The target is a DUF4369 domain-containing protein from a termite gut metagenome.

Target sequence: MNFRYILLSMFILLFVSCYKDATISVTNNIGNVSIGSISYGNIYIGYKSLLPGETASEIISDGRDGVKFPMSAQLQFYMISGKNKVFLKSKEIYTLNADQHLKIVIDNNTEVVNPMKTTTEMDLKIMDDDK

Starting binder sequence: EKELIEEIIEDFKEVQELAQKIGQKALGPFMKGLENRFLEVVKKYDDDDDDDDDDDDDDDDDDIDEDDFMEYLEDLREFLKYQIKYLKEAEKEQ

Here is the predicted structure of the unmutated complex.
């Protein structure tokens, strides 16, 4: 009797597929802004804006989240100070492997880009009337 | 007020120069995004000005009143002054 349950238990474990997952942690280390709506690929990381020093983490699973490891994506987020909010992307593309604990720190040295087209940057320089 | 707008333009230039000088790479694009929005808000407010415009569509949207515009400008100036002070303190530590 006990051996039958042991064998059945081992058989059931064989049907429990090993999910591949990974963890992403993002820390805001910029002292004068919040960082919100953080995403990696199509996966949101946390649910609140991060004050300086705060960290958000998310577990990403290939079965639940429809991803394949390894995956690569830029980090996307809003940088926020008071009423001022700007959407940014990391310049770096982060690769996330199965079983990885990827820890990303956004600080003053993190290279980011503004993906929104900005025609006024050039217009502003032209409008500076010093010929 | 026109003087306030000009001060904000100069403060944006100063904050971006300071950020570049001390290598703060994340703040540059942030400040540029804010500057672009500021210029768009100023342009939209000025386009609602009393310029003679008999030929335009019904796009005179009038959504920003003067009190809200001035509050936005005052808040932005205070924010920029704080950032300039912050960056100057950071520069001294180099």
């Amino acid at each position: 009797m006990n051996f039958r349950y042991i064998l059945l238990s081992m058989f059931i474990l064989l049907f429990v597929s090993c999910y591949k997952d990974a963890t992403i942690s993002v820390t805001n280390n910029i002292g004068n802004v919040s960082i919100g709506s953080i995403s990696y690929g199509n996966i949101y990381i946390g649910y609140k804006s991060l004050l300086p020093g705060e960290t958000a983490s998310e577990i990403i699973s290939d079965g639940r989240d429809g991803v394949k490891f390894p995956m690569s994506a830029q980090l996307q987020f809003y940088m926020i100070s008071g009423k001022n909010k700007v959407f940014l992307k990391s310049k770096e593309i982060y690769t996330l492997n199965a079983d990885q604990h990827l820890k990303i720190v956004i600080d003053n040295n993190t290279e980011v880009v503004n993906p929104m087209k900005t025609t006024t940057e050039m217009d502003l320089k032209i409008m500076d009337d010093d010929k | 007020e026109k003087e306030l707008i000009e001060e904000i333009i100069e403060d944006f230039k100063e904050v971006q120069e300071l950020a570049q000088k001390i290598g703060q790479k994340a703040l540059g694009p942030f400040m540029k995004g804010l500057e672009n929005r500021f210029l768009e808000v100023v342009k939209k407010y000025d386009d609602d000005d009393d310029d003679d415009d008999d030929d335009d569509d019904d796009d005179d949207d009038d959504d920003i009143d003067e009190d809200d515009f001035m509050e936005y400008l005052e808040d932005l100036r205070e924010f920029l002054k704080y950032q300039i002070k912050y960056l100057k303190e950071a520069e001294k530590e180099q």

All structures and effects on binding described here come from computation, not from experiment.

## Design 1: Pro29Leu and Tyr86Leu

The starting binder is the first template, the best design so far on which substitutions are made. Its Pro29, in helix 2, rests against the target's Val112, while Tyr86, in helix 3, grazes the target's Gly31, Asn32 and Asn108. With leucine at both positions, predicted binding is far weaker. No reliable model of the complex emerges, and either substitution could be responsible.

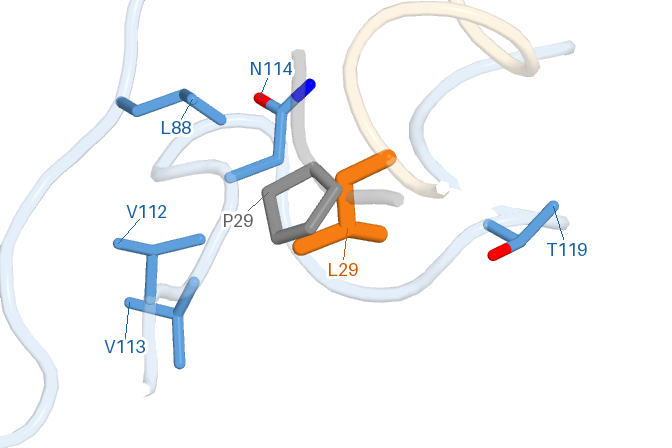
Pro29Leu near the target's Leu88, Val112 and Val113, with the old side chain gray, the new one orange and target residues blue. Throughout, dashed lines are the polar contacts of just the one model drawn; only those that persist from model to model count as bonds in the text.

## Design 2: Lys25His and Gly33Leu

In helix 2, Lys25 makes a backbone hydrogen bond with the target's Asn108, lies against Asn109 and Glu111, and forms a salt bridge with the latter. Binder Gly33 just brushes the target's Val86 and Asn114. The design scores below the template, and its placement is uncertain. Histidine would probably give up the salt bridge, and leucine may not fit where glycine sat, but the effects cannot be separated.

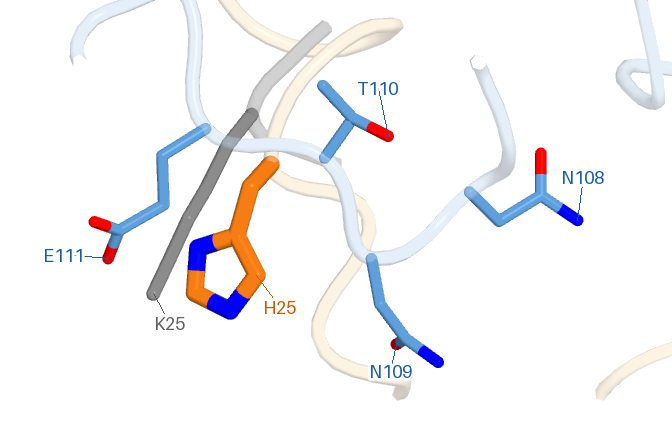
Lys25His beside target residues Asn108 to Glu111.

## Design 3: Phe30Trp and Arg37Tyr

Phe30, in helix 2, packs against the target's Val33, Met79, Ser81 and Val86; Arg37, farther along, only skims the target's Asn84. Computed binding is essentially unchanged, and the template stays.

The binder shifts. Trp30 keeps the same partners and adds hydrogen bonds to the target backbone at Met79 and Asn84, Tyr37 touches and hydrogen-bonds to the target's Leu124, and binder Ala26 reaches Met79. A larger aromatic ring seems to fit, although the added contacts bring no net gain.

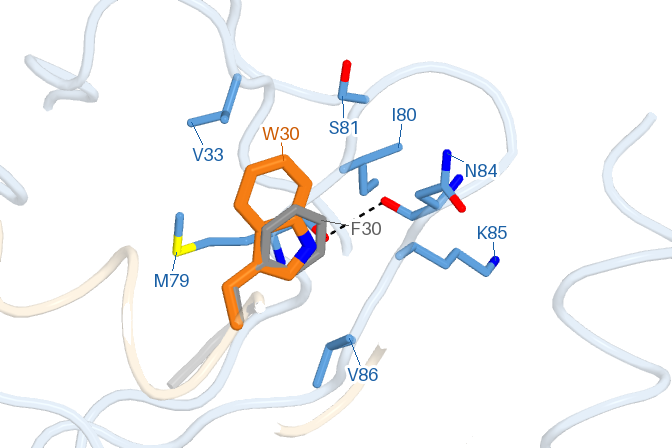
Phe30Trp among the target's Val33, Met79, Ser81, Asn84 and Val86, with the old binder laid onto the new pose.

## Design 4: Phe30Asn

This substitution alone replaces the ring that lies on the target's Val33, Met79, Ser81 and Val86. Computed binding goes down sharply, and the binder has no dependable position. A small polar amide presumably cannot cover this largely hydrophobic patch as phenylalanine or tryptophan can.

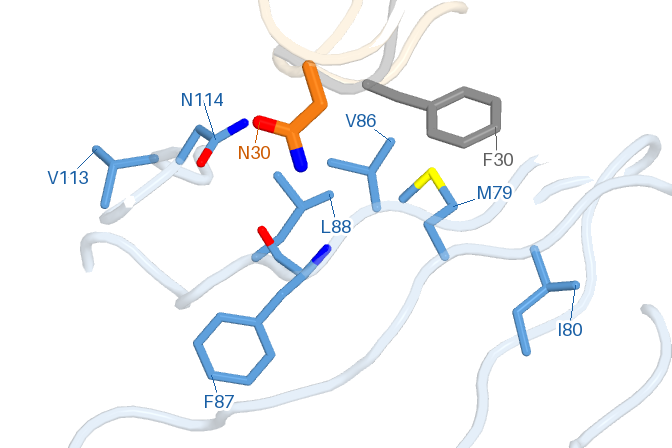
Phe30Asn near the target's Met79, Val86 and Leu88, with the variant laid onto the earlier design's pose.

## Design 5: Val42Ala and Asp46Phe

Neither Val42 nor Asp46, both in helix 2, has a consistent contact with the target. The design scores above the template and replaces it. Phe46 lies against Met127 and Lys131 near the target's C-terminus, and Ala42 lightly touches Met127. A ring suits methionine and the hydrocarbon part of lysine, which may explain the gain, though neither substitution is tested alone.

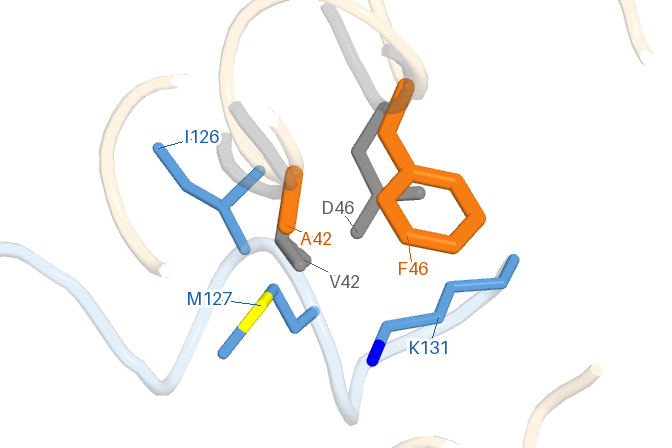
Asp46Phe and Val42Ala near the target's Ile126, Met127 and Lys131, with the old binder laid onto the new pose.

## Design 6: Phe30Asn and Asp48Phe

In the new template, Phe30 sits on the target's Met79, Ser81 and Val86, while Asp48 in helix 2 has no regular partner. Predicted binding is much weaker, with no trustworthy arrangement of the chains. Phe30Asn was damaging by itself and probably suffices as an explanation; Phe48 does not rescue it.

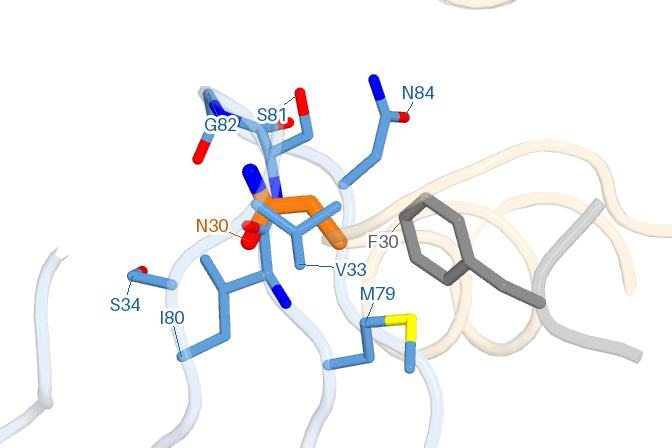
Phe30Asn near the target's Val33, Met79 and Ser81, with the variant laid onto the earlier design's pose.

## Design 7: Phe79Met and Gln83Arg

Both positions are in helix 3. Phe79 leans on the target's Ser81 and Asn84, and Gln83 hydrogen-bonds to the target's Asn32. This design scores far below the template and cannot be placed with confidence. Losing the flat ring may loosen the packing, or the long, charged arginine may be a poor match for this small polar site.

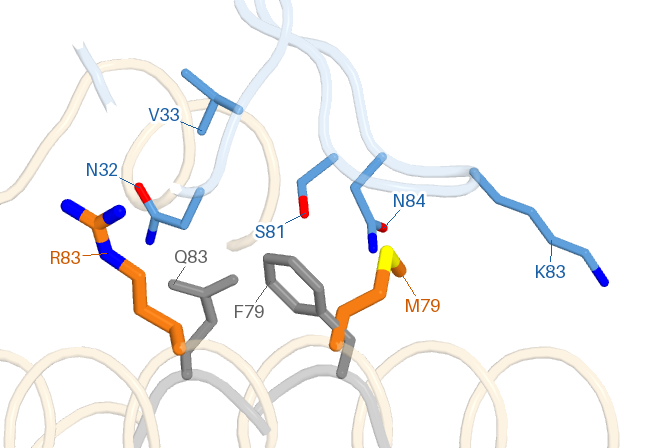
Gln83Arg and Phe79Met near the target's Asn32, Ser81 and Asn84, with the variant laid onto the earlier design's pose.

## Design 8: Phe30Met and Lys32Tyr

Phe30 covers the target's Met79, Ser81 and Val86, whereas nearby Lys32 in helix 2 makes no lasting contact. Computed binding goes down steeply, leaving no credible model of the complex. Methionine is hydrophobic but flexible, so the result hints that position 30 needs an aromatic shape. Tyr32 could also be at fault.

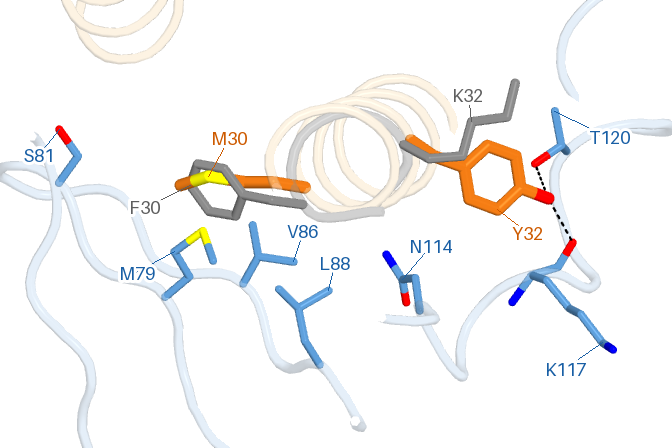
Phe30Met and Lys32Tyr near the target's Met79, Ser81, Val86 and Asn114.

## Design 9: Asn36Asp

Asn36, in helix 2, touches the target's Thr118 and hydrogen-bonds to its backbone. With aspartate here, predicted binding is stronger, and this design becomes the template. Asp36 still touches Thr118 but lacks the hydrogen bond. The side chain gains a negative charge at almost the same size, yet the contacts do not explain the improvement.

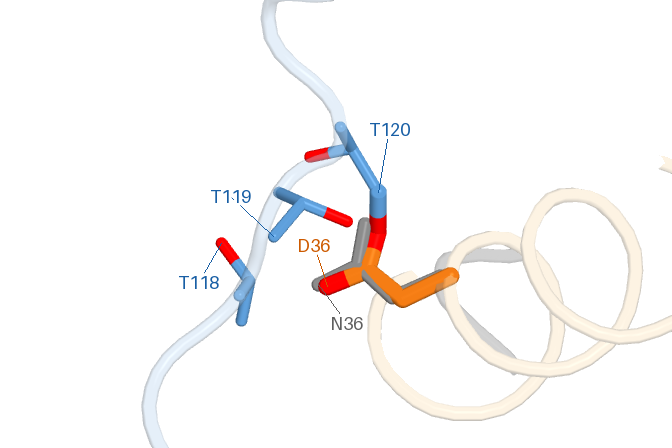
Asn36Asp beside the target's Thr118, Thr119 and Thr120.

## Design 10: Lys25Arg and Pro29Leu

Binder Lys25 engages the target's Asn108, Asn109 and Glu111, and Pro29 meets the target's Val112. The pair of substitutions scores well below the template, by a large margin, and the docking is unreliable. Arginine preserves the positive charge, so suspicion falls on Leu29, shared with design 1. It may be too long for the site, but it is never tested alone.

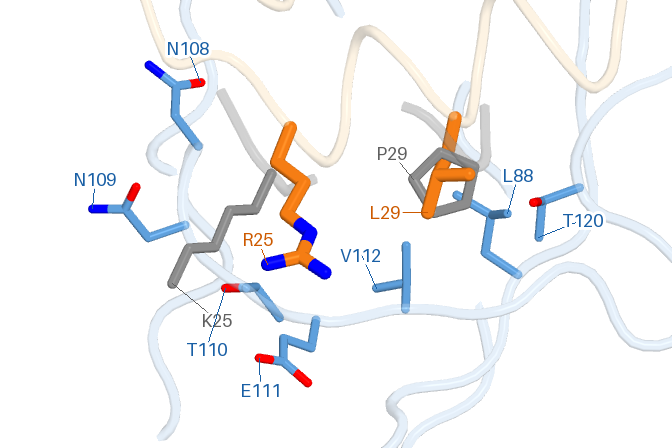
Lys25Arg and Pro29Leu near the target's Leu88, Asn108, Glu111 and Val112.

## Design 11: Lys2Phe and Arg37Phe

Lys2, in the binder's N-terminal loop, has no stable contact, while Arg37 now hydrogen-bonds to the backbone of the target's Lys85. Predicted binding is far weaker, and no clear binding position is found. Phenylalanine cannot donate that hydrogen bond, whereas the tyrosine tolerated in design 3 has a hydroxyl. This is a tentative explanation, since Phe2 may contribute.

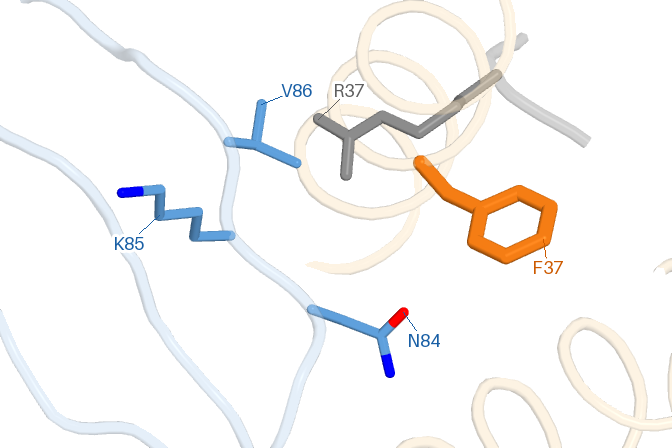
Arg37Phe near the target's Asn84, Lys85 and Val86, with the variant laid onto the earlier design's pose.

## Design 12: Ala42Leu and Tyr86Phe

Ala42 in helix 2 has no steady partner in this template, and Tyr86 in helix 3 lies over the target's Gly31 and Asn32. Computed binding goes down a long way. Phe86 keeps those contacts and Leu42 gains none, while binder Phe30 loses touch with the target's Lys85. Such modest changes hardly account for the drop; the missing hydroxyl or the extra bulk at position 42 may matter.

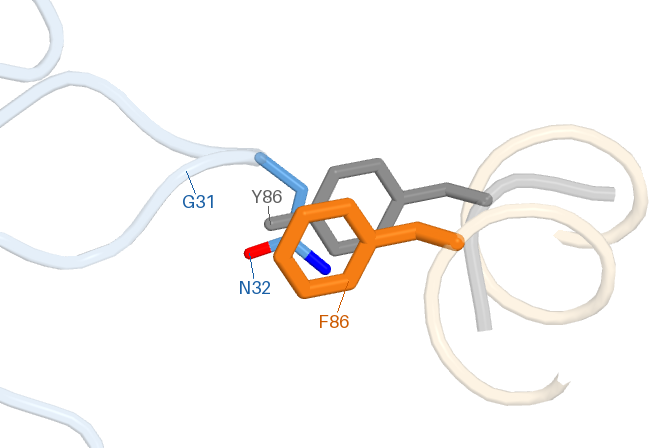
Tyr86Phe beside the target's Gly31 and Asn32.

## Design 13: Ala26Pro and Pro29Val

Near the start of helix 2, Ala26 makes a backbone hydrogen bond with the target's Asn108, and Pro29 touches the target's Val112. Computed binding goes up, and both substitutions enter the template.

Pro26 gives up the hydrogen bond but nestles against the target's Ile30, Met79, Asn108 and Thr110. Val29 reaches Leu88 and Val113 as well as Val112. Binder Leu27 gains contact with the target's Met79, Phe30 trades Val33 for Asn84, and Tyr86 leaves Gly31. Broader hydrophobic packing is the likely benefit of the pair. Proline also suits a helix's first turn, and compact valine may fit where leucine would not.

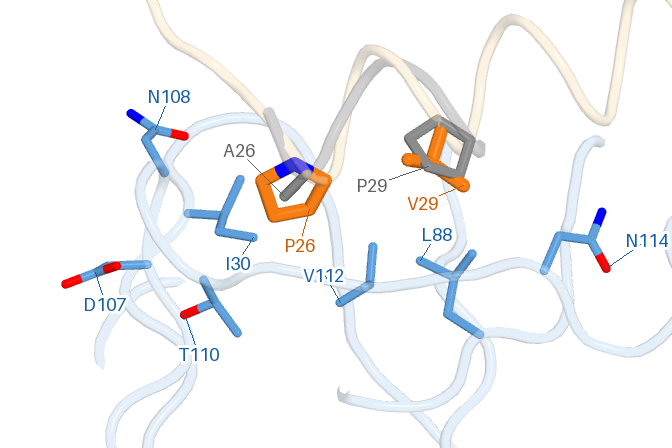
Ala26Pro and Pro29Val among the target's Ile30, Leu88, Asn108, Thr110 and Val112.

## Design 14: Leu34Asn

Leu34, in helix 2, packs against the target's Asn84 and Val86. The design scores about level with the template and is not carried forward. In a shifted pose, Asn34 only grazes the target's Asn84, Lys85 and Val86. Binder Arg37 loses its hydrogen bond to Lys85, while Phe30 picks up the target's Ile80 and Tyr86 regains Gly31. Leucine's packing here appears dispensable, perhaps because other contacts compensate.

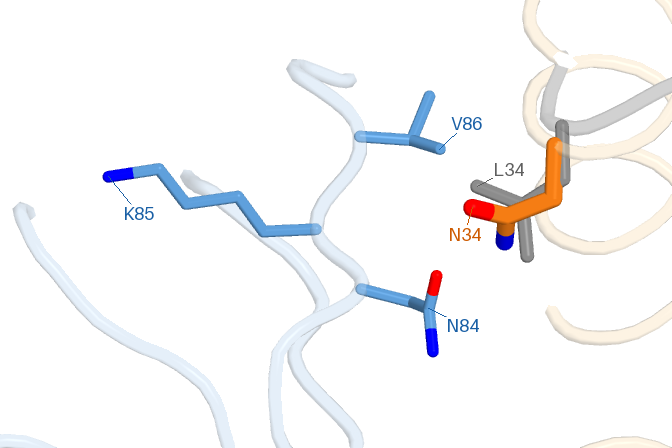
Leu34Asn beside the target's Asn84, Lys85 and Val86.

## Design 15: Asp47Asn

Asp47, in an acidic stretch of helix 2, makes no consistent contact with the target. Predicted binding stays much the same, as does the choice of template. Asn47 finds no partner either, so this charge seems to matter little.

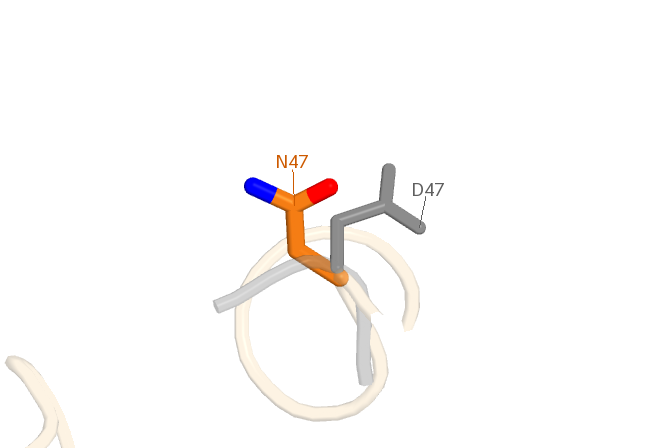
Asp47Asn, with the old binder laid onto the new pose and no target residue close enough to be drawn.

## Design 16: Gly23Ala

Gly23, in the loop before helix 2, lightly touches the target's Asn108 and Asn109. Computed binding holds steady, and the glycine is retained. Ala23 makes the same slight contacts, suggesting that a methyl group fits but has little to pack against.

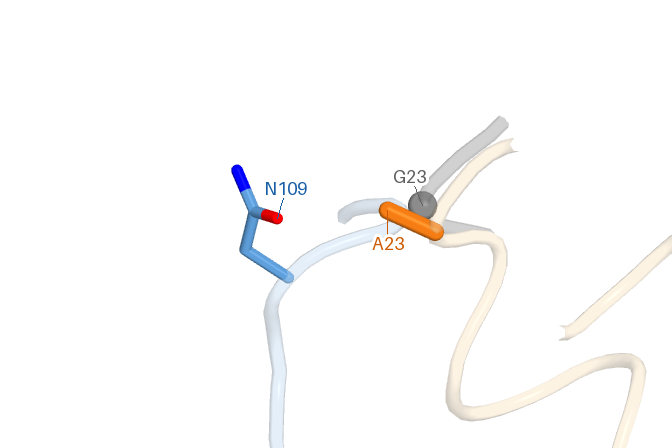
Gly23Ala beside the target's Asn109.

## Design 17: Leu34Val and Gln83His

Binder Leu34 rests on the target's Asn84 and Val86, and Gln83 now hydrogen-bonds to the target's Asn32 and Ser81. Predicted binding is stronger, making this the new template.

His83 preserves both hydrogen bonds and also packs against Asn32, while Val34 keeps only Asn84. Binder Pro26 and Leu27 lose the target's Met79, and Arg37 loses its bond to Lys85. A rigid ring that combines hydrogen bonding with packing plausibly helps, but its share cannot be separated from that of valine.

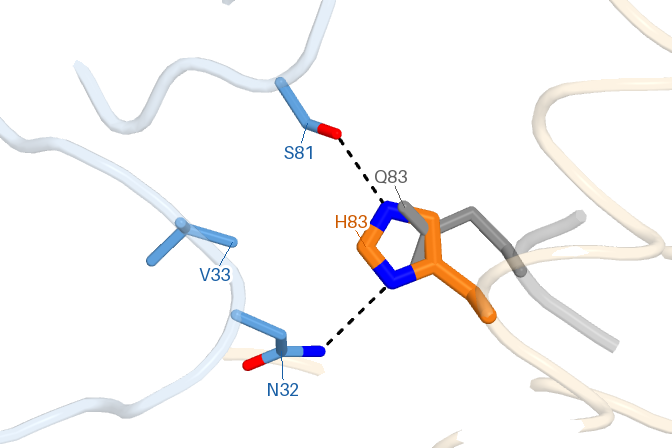
Gln83His beside the target's Asn32, Val33 and Ser81.

## Design 18: Lys25Glu and Leu76Met

Lys25 has its backbone bond to the target's Asn108, its contact with Asn109 and its salt bridge to Glu111. Leu76, in helix 3, just reaches the target's Asn84. The score hardly moves, and neither substitution is kept. Glu25 retains only the backbone bond, and Met76 remains marginal. Tolerance of a charge reversal suggests that the salt bridge adds little, so its loss is an unlikely explanation for design 2.

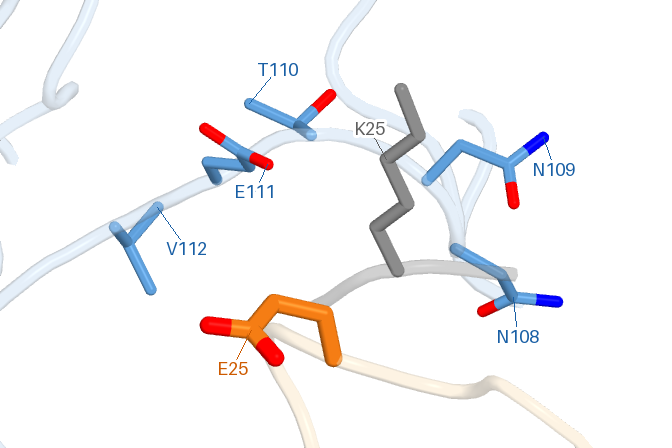
Lys25Glu beside target residues Asn108 to Val112.

## Design 19: Asp36Asn and Asp49Asn

Neither of these helix 2 aspartates has a persistent target contact in the present template. Predicted binding is about the same, and the template stands. Neither asparagine makes a lasting contact. Undoing the substitution from design 9 has no evident cost in this pair, suggesting that its benefit depended on the earlier context.

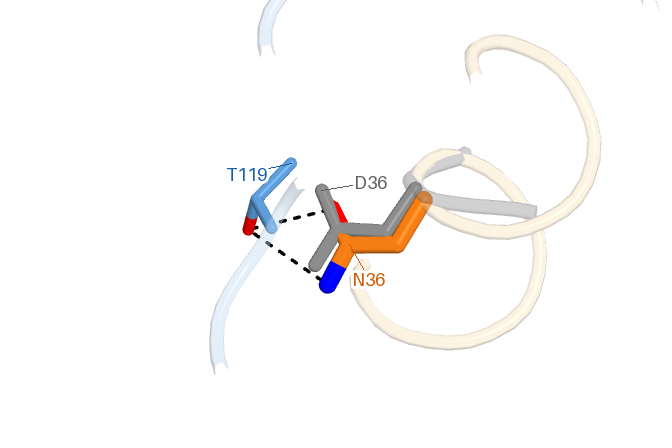
Asp36Asn near the target's Thr119, with the old binder laid onto the new pose.

## What the predictions favor

The best binder is design 17, which scores far above the starting design and has a confidently predicted interface. It carries Ala26Pro, Pro29Val, Leu34Val, Asn36Asp, Val42Ala, Asp46Phe and Gln83His.

Final binder sequence: EKELIEEIIEDFKEVQELAQKIGQKPLGVFMKGVEDRFLEVAKKYFDDDDDDDDDDDDDDDDDIDEDDFMEYLEDLREFLKYHIKYLKEAEKEQ

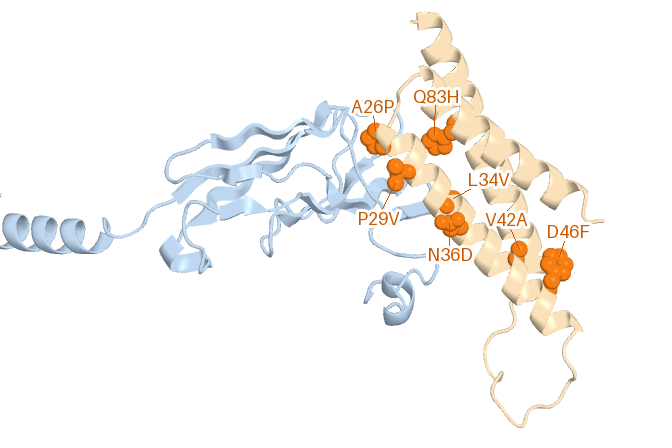
The final complex, with the target pale blue, the binder pale orange and side chains that differ from the start shown as orange spheres.

The predictions favor an aromatic anchor at binder position 30, lying across the target's strand residues Met79 to Ser81 and Asn84 to Val86. Phenylalanine serves, and tryptophan appears tolerated. Beside it, they favor compact nonpolar side chains: Pro26 against the target's Ile30, Asn108 and Thr110, and Val29 against Leu88, Val112 and Val113. Binder Gln24 and the backbone of position 25 meet the target's Asn108.

Along helix 3, the favored binder presents rings to a more polar surface: Phe79 on the target's Ser81 and Asn84, hydrogen-bonding His83 at Asn32 and Ser81, and Tyr86 on Gly31 and Asn32. Binder Asp75 pairs with the target's Lys83. Positions 23, 34 and 47, and the charge at 25, look more permissive. Asp36 and Phe46 arrived with gains but are not among the final interface contacts.

The clearest thing to avoid is a small polar residue at position 30. Leu29, Met30, Phe37, Leu42, Met79, Arg83 and replacements for Tyr86 also warrant caution, although each accompanied a large predicted loss only alongside another substitution.